A minibinder for chloroplast 30S ribosomal protein 3

The starting design is a 63-residue minibinder that lays two helices against the strands and a helix of its target, chloroplastic 30S ribosomal protein 3 from Malpighiales. All structures and binding outcomes here are computed rather than measured.

Target sequence: MEKPRIVLKLIWMHKAIGVALDQVIPGFGTIPLSPYYFWPKEDAWEQLKMLLESKPWISRKQMHILLNQATDVINLWQESKSFSMRASGVWFFGLG

Starting binder: SFYFFYAQLAVVLVKIGKTPEEAAEEVAKKKMKDAKMMGEPASFKKLYKEALEEAKEIKKALQ

Structure prediction before any mutation:
Amino acid sequence: MEKPRIVLKLIWMHKAIGVALDQVIPGFGTIPLSPYYFWPKEDAWEQLKMLLESKPWISRKQMHILLNQATDVINLWQESKSFSMRASGVWFFGLG
Amino acid sequence: SFYFFYAQLAVVLVKIGKTPEEAAEEVAKKKMKDAKMMGEPASFKKLYKEALEEAKEIKKALQ
Repeated sequence: MEKPRIVLKLIWMHKAIGVALDQVIPGFGTIPLSPYYFWPKEDAWEQLKMLLESKPWISRKQMHILLNQATDVINLWQESKSFSMRASGVWFFGLG
Repeated sequence: SFYFFYAQLAVVLVKIGKTPEEAAEEVAKKKMKDAKMMGEPASFKKLYKEALEEAKEIKKALQ
């Protein structure tokens, strides 16, 4: 079975963090595998998990890596809200 | 591309006040963890050096 490369993208905003998955197409770039899911208004982590579980060609190892990355960035976003409230919280938007 | 998450992580870490060295260490640690899970060879020293160069560029750009 081939191992498709899947990457997590994010949109960092003041009131939300958006996460999405793209599939890497060698020689072409990436195509969307999911829409963006936005934390905390949605349970974005659970939405990613359900999407990954619905794609049988995605290995368990890839799924765990991607979900851990999502966990880490959501936690970082939560922590930065507390920190950035003191520093004026306009973040650079558009990394993805 | 498939490096997109780690670049985004580095930007976030610098923006929340980490030094380039601190950000590079965190990024390299996550890359090592992911590589180990995938069974891929990786060198922390090489990953840290690369992440440090990127984090320094990010800090300059954000000034």

On the binder's first helix, F5 rests against target L8 and Q69, Y6 hydrogen-bonds to target Q69, and Q8 hydrogen-bonds to the backbone of target L10. Farther along, binder V12, L13 and I16 gather around target L76. On the second helix, K30 pairs with target D72, while D34, M37 and M38 cover target I65. Each round mutates the parent sequence, meaning the best binder so far.

Q: Binder F2, in a loop, grazes target V7 and V24, while Y3 on the first helix has no steady contact. If F2Q/Y3D were the only difference from the parent sequence, would predicted binding remain the same?

A: No, it would increase, and both mutations are carried forward. Neither new residue holds on to the target, so the contacts do not explain the gain.

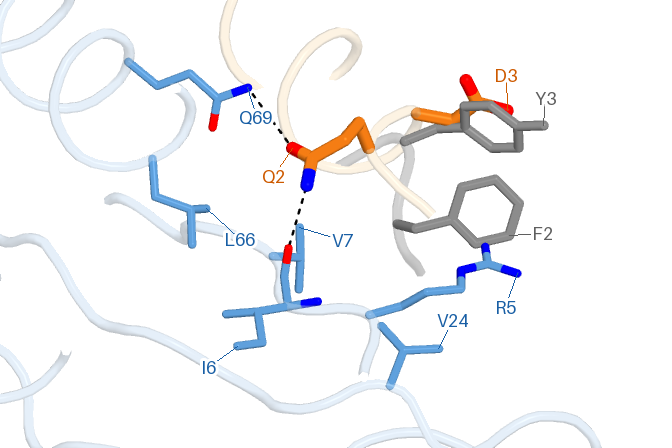
F2Q/Y3D near target R5, V7 and V24, with old side chains gray, new ones orange and target residues blue. These views use one predicted model apiece and draw its polar contacts as dashes; only those that persist from model to model count as bonds in the text.

Q: On the binder's first helix, F5 touches target L8, Q69 and V73, and L13 touches target L76. Weaker or stronger: the binder with F5I/L13F?

A: Much weaker, by prediction, so the parent stays. The pose shifts: I5 keeps only target L8, and F13 still meets target L76. Binder L9 gains target V73, but I16 leaves target L76 and K30 leaves target Q69. Losing the broad ring at position 5 is a plausible cause, though the mutations are not separated.

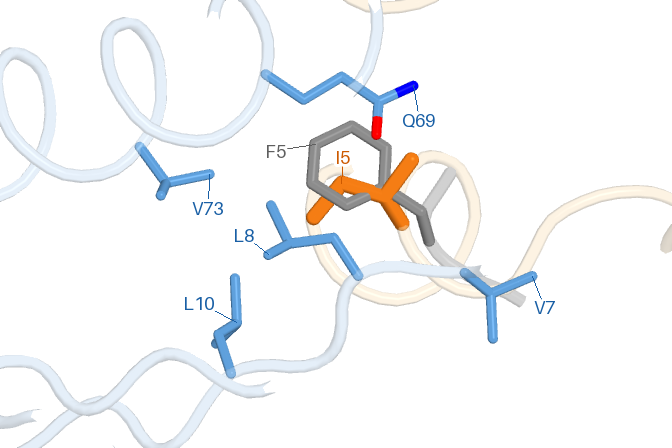
F5I among target L8, Q69 and V73.

Q: Binder F4, early in the first helix, lies on target strand residues V7 and K9. Gain, loss or no change from F4I?

A: A predicted gain, and F4I joins the parent sequence. I4 touches only target K9. A smaller side chain may sit more comfortably against this strand than a ring does.

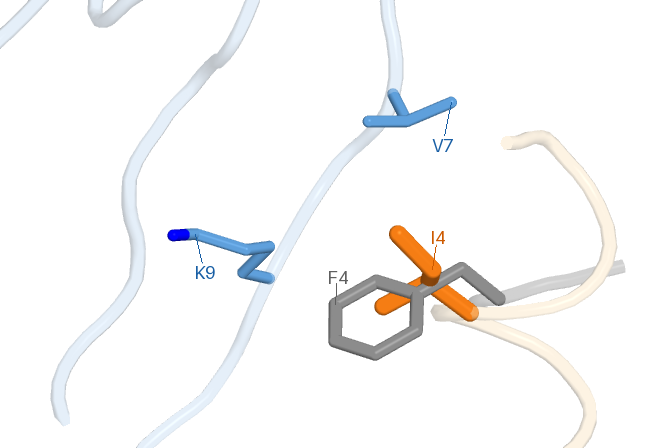
F4I beside target V7 and K9.

Q: Binder K30, on the second helix, leans on target Q69 and forms a salt bridge with target D72. Where does the K30H variant stand relative to the parent sequence?

A: Far behind in predicted binding, and it is dropped. The variant cannot be placed reliably on the target. Histidine is shorter than lysine and mostly uncharged, so it probably cannot maintain the salt bridge.

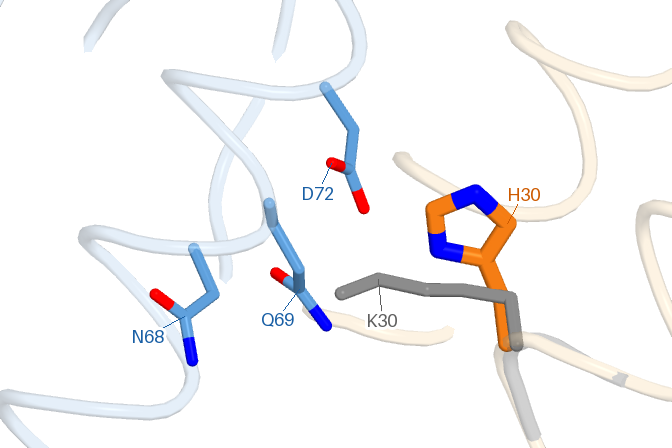
K30H, laid onto the parent's pose, near target N68, Q69 and D72.

Q: On the binder's second helix, D34 touches target I65 and hydrogen-bonds to target Q69, while M38 touches target K61 and I65. If D34S/M38I were built, would it beat the parent sequence?

A: Probably not; it is predicted to fall far short and is discarded. No dependable pose emerges. Serine may be too short for the hydrogen bond, and branched isoleucine lacks methionine's flexible reach. Either could be responsible.

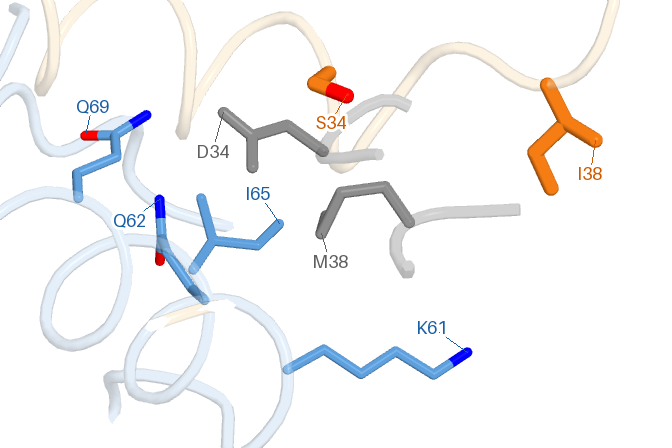
D34S/M38I, laid onto the parent's pose, with target K61, Q62, I65 and Q69.

Q: Binder D34 rests on target I65 and accepts a hydrogen bond from target Q69. Is D34M a neutral change for binding?

A: No, it is predicted to be detrimental, and aspartate stays. M34 touches both target residues but makes no hydrogen bond, and the pose shifts. New contacts appear, including a salt bridge from binder K33 to target D72, but Y6 loses its bond to target Q69, F5 leaves target V73 and I16 leaves target L76. Nonpolar contact seems a poor substitute for the hydrogen bonds around target Q69.

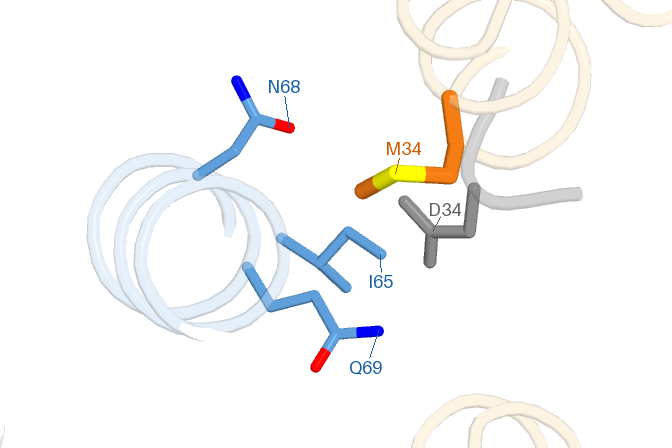
D34M beside target I65, N68 and Q69.

Q: Binder L9, on the first helix, only brushes target V73 and L76. With L9M as the sole difference, would binding remain the same?

A: No, it is expected to decrease, so leucine stays. M9 makes no lasting target contact. Leucine may fill the space beside this nonpolar patch better than flexible methionine, though such faint contacts explain little.

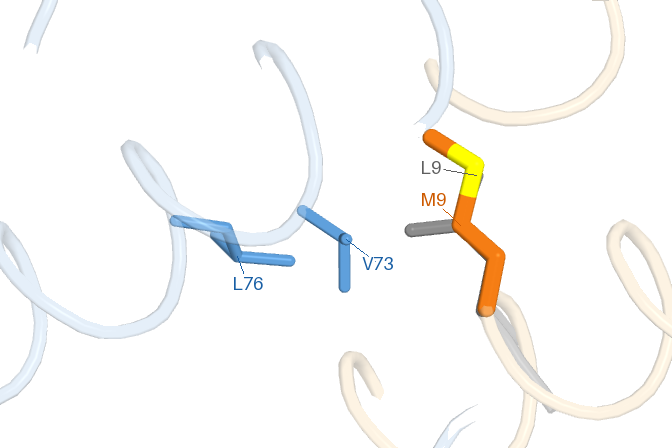
L9M near target V73 and L76.

Q: Binder F5 sits against target L8, Q69 and V73, while K15, farther along the first helix, has no steady contact in this parent. Weaker or stronger: the binder with F5Y/K15A?

A: Neither; predicted binding is about the same, and the parent stands. Y5 keeps the same partners and A15 stays clear, although binder K30 loses its touch on target Q69. Tyrosine's ring apparently does the same job as phenylalanine's.

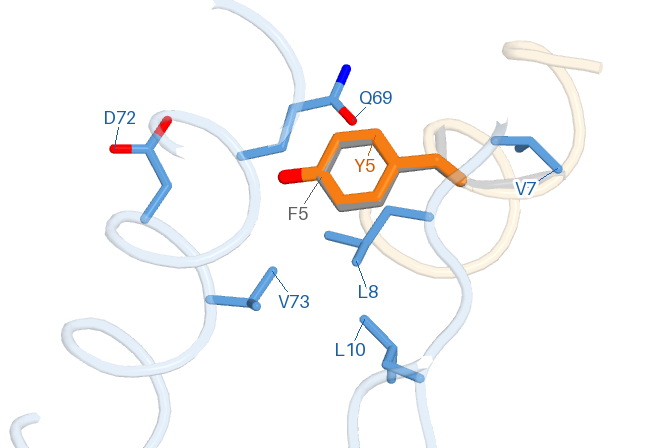
F5Y among target L8, Q69, D72 and V73.

Q: On the binder's first helix, Y6 hydrogen-bonds to target Q69, and Q8 lies against target L10 and bonds to its backbone. Gain, loss or no change from Y6F/Q8D?

A: A large predicted loss, and neither is kept. The binder's placement becomes uncertain. Phenylalanine lacks tyrosine's hydroxyl, and aspartate is shorter than glutamine and lacks its donor group, so both hydrogen bonds may be lost.

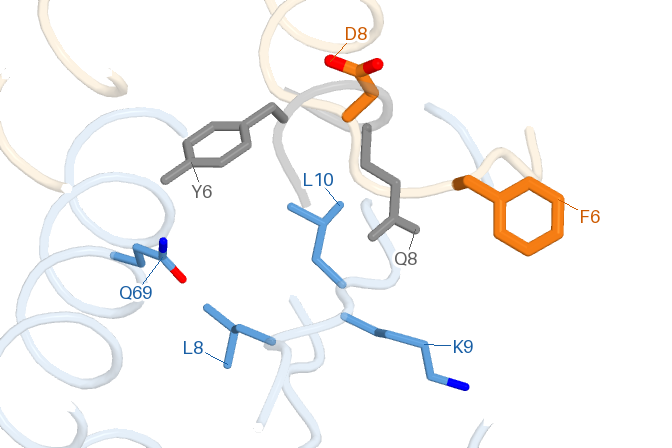
Y6F/Q8D, laid onto the parent's pose, with target L8, K9, L10 and Q69.

Q: Binder I16, on the first helix, touches target L76 and S80, and M38, on the second, touches target K61 and I65. Where does I16K/M38K stand against the parent sequence?

A: Far behind, as computed, and it is set aside. There is no trustworthy pose to inspect. Both mutations put charge against nonpolar surface, which is probably costly, and binder K38 might also repel target K61.

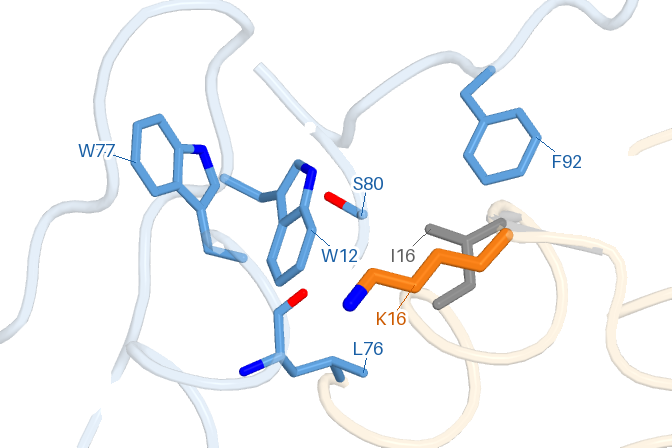
I16K, laid onto the parent's pose, near target W12, L76 and S80.

Q: Binder Q2, in the opening loop, skims target R5 and V7, and V11 on the first helix has no steady partner. Assuming Q2F/V11T were built, would it outdo the parent sequence?

A: Probably not; they are predicted to be about even, so the parent remains. Neither F2 nor T11 settles against the target, which may be why the pair is tolerated.

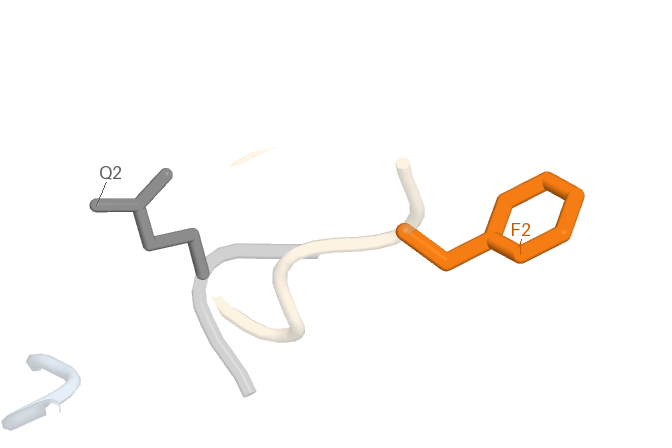
Q2F, with the old binder laid onto the new pose and no target residue close enough to draw.

Q: Binder Q8 reaches from the first helix to target L10, touching it and bonding to its backbone. Is Q8T neutral as far as binding goes?

A: No, it is predicted to be highly detrimental, and glutamine stays. T8 touches target L10 and W12 without the hydrogen bond, and the pose moves. Binder F5 loses target L8 and V73, and L13 loses target L76. New contacts, including a salt bridge from binder D3 to target R5, do not compensate. Threonine is probably too short to anchor the helix to the strand.

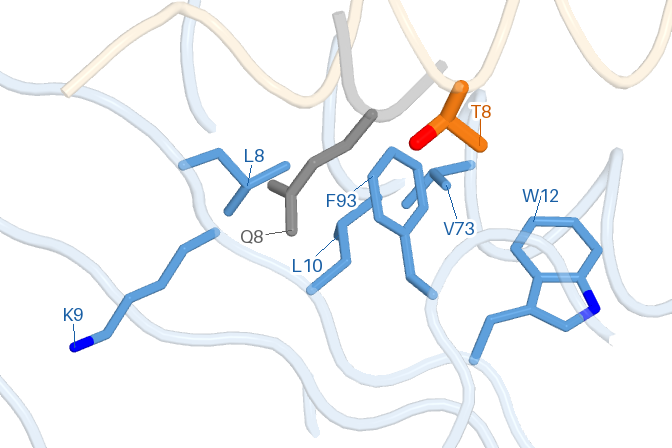
Q8T beside target L8, L10 and W12.

Q: On the binder's first helix, V12 rests against target W12, and K15 has no steady contact. If V12F/K15G were the only difference, would binding stay the same?

A: No, it is predicted to drop sharply, and the parent is retained. No convincing pose is found. Phenylalanine may crowd the target's tryptophan, glycine may loosen the helix, or both.

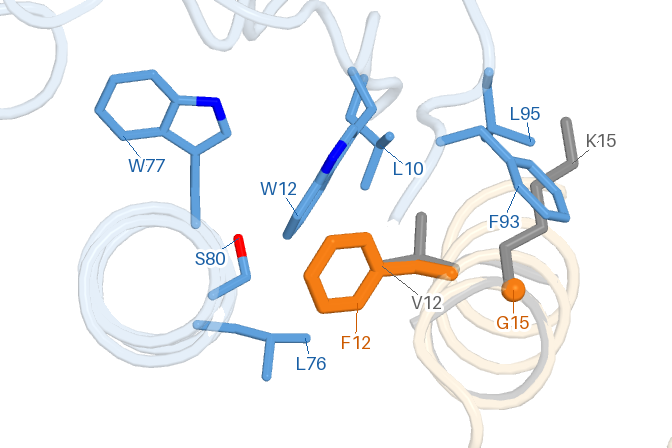
V12F/K15G, laid onto the parent's pose, near target L10, W12 and L76.

Q: Binder I4 touches target K9, while K31 on the second helix has no steady target partner. Weaker or stronger: the binder with I4N/K31Q?

A: Stronger, by prediction, and this becomes the parent sequence. N4 only grazes target V7, but binder Q8 adds a hydrogen bond to the backbone of target L8, and M38 gains target Q62. These indirect changes may account for the gain, which cannot be assigned to either mutation alone.

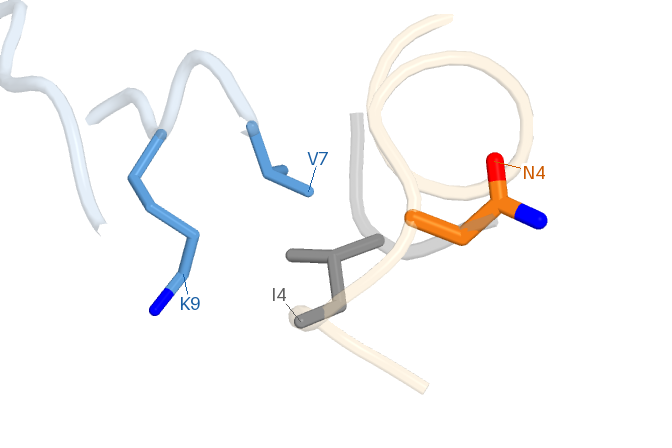
I4N beside target V7 and K9.

Q: On the binder's first helix, D3 has no steady contact, and L13 lies on target L76. Gain, loss or no change from D3Y/L13F?

A: Essentially no predicted change, so neither is adopted. Y3 brushes target V7 and K9, F13 keeps target L76, and binder V12 gains target L10. Position 13 seems to accept a larger nonpolar residue, making F5I the likelier cause of the predicted loss with F5I/L13F.

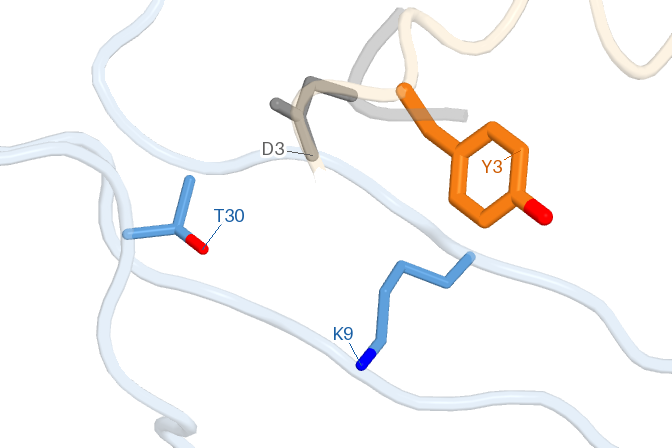
D3Y near target K9 and T30.

Q: Binder Y6 hydrogen-bonds to target Q69, and K33 on the second helix lightly touches target N68. Where does Y6R/K33E stand relative to the parent sequence?

A: Far behind in predicted binding, and it is not kept. Its pose is unreliable. Arginine may fail to reproduce tyrosine's bonding geometry, and glutamate may be repelled by target D72; their effects cannot be told apart.

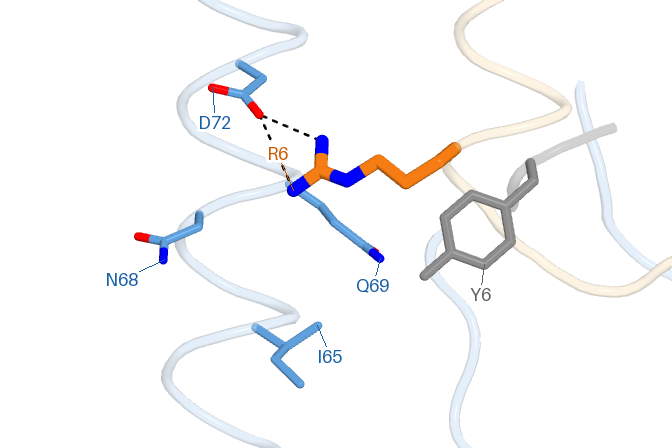
Y6R near target I65, N68, Q69 and D72.

Q: At the start of the binder's first helix, D3 has no steady partner and N4 just reaches target V7. If D3Y/N4I were built, would it beat the parent sequence?

A: Most likely, yes: predicted binding improves, and both are kept. Y3 has no steady contact, and I4 grazes target K9 and T30. Binder Q2 now lies against target R5, which also forms a salt bridge with binder E40, while Q8 gives up its extra bond to target L8. The gain may come from engaging target R5, though neither mutation can take sole credit.

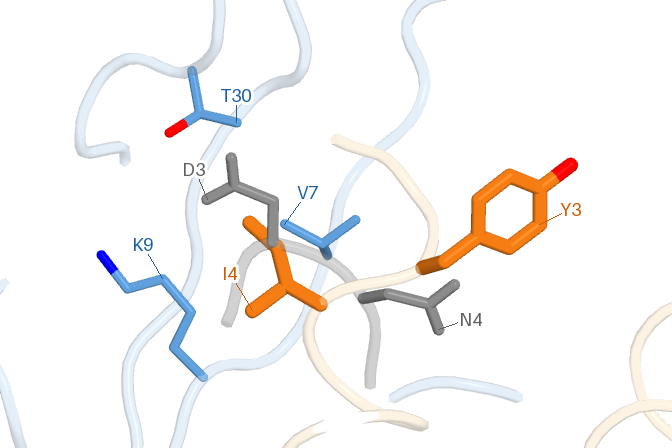
D3Y/N4I near target V7, K9 and T30.

That variant is the best overall and is predicted to bind far better than the start. Position 3 has returned to tyrosine, so the net mutations are F2Q/F4I/K31Q.

Final binder: SQYIFYAQLAVVLVKIGKTPEEAAEEVAKKQMKDAKMMGEPASFKKLYKEALEEAKEIKKALQ

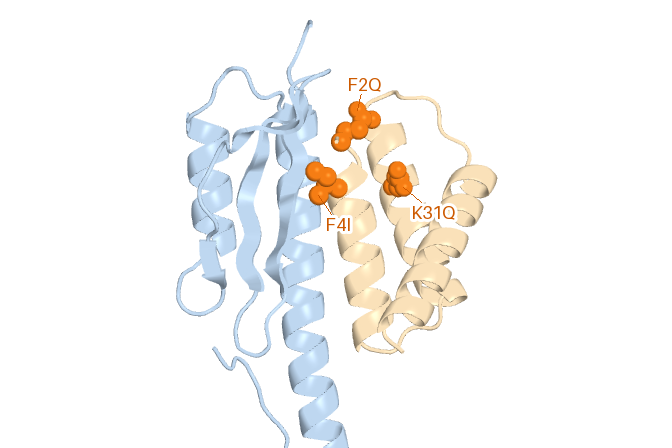
The final complex, with the target pale blue, the binder pale orange and side chains that differ from the start as orange spheres.

Against this target, the predictions favor a binder that keeps its polar anchors: Q8 bonding to the backbone of target L10, Y6 and D34 bonding to target Q69, and K30 pairing with target D72. Single mutations support the roles of Q8, K30 and D34, whereas the evidence for Y6 comes from paired changes.

Around these anchors, they favor an aromatic ring at binder position 5, spanning target L8, Q69 and V73, and leucine over methionine at 9. Leucine or phenylalanine serves at 13, against target L76. Nonpolar binder residues V12 and I16 near target W12, and M38 on target I65, appear worth keeping, though each is changed only in a pair. At the binder's edge, isoleucine is favored over phenylalanine at 4, positions 2, 3, 11, 15 and 31 allow some variety, and contact with target R5 may help.

The predictions argue against shortening the polar anchors or trading their hydrogen bonds for nonpolar contact. Less certainly, they disfavor lysine on the nonpolar patches, a bulky residue at binder position 12 and glycine within the first helix.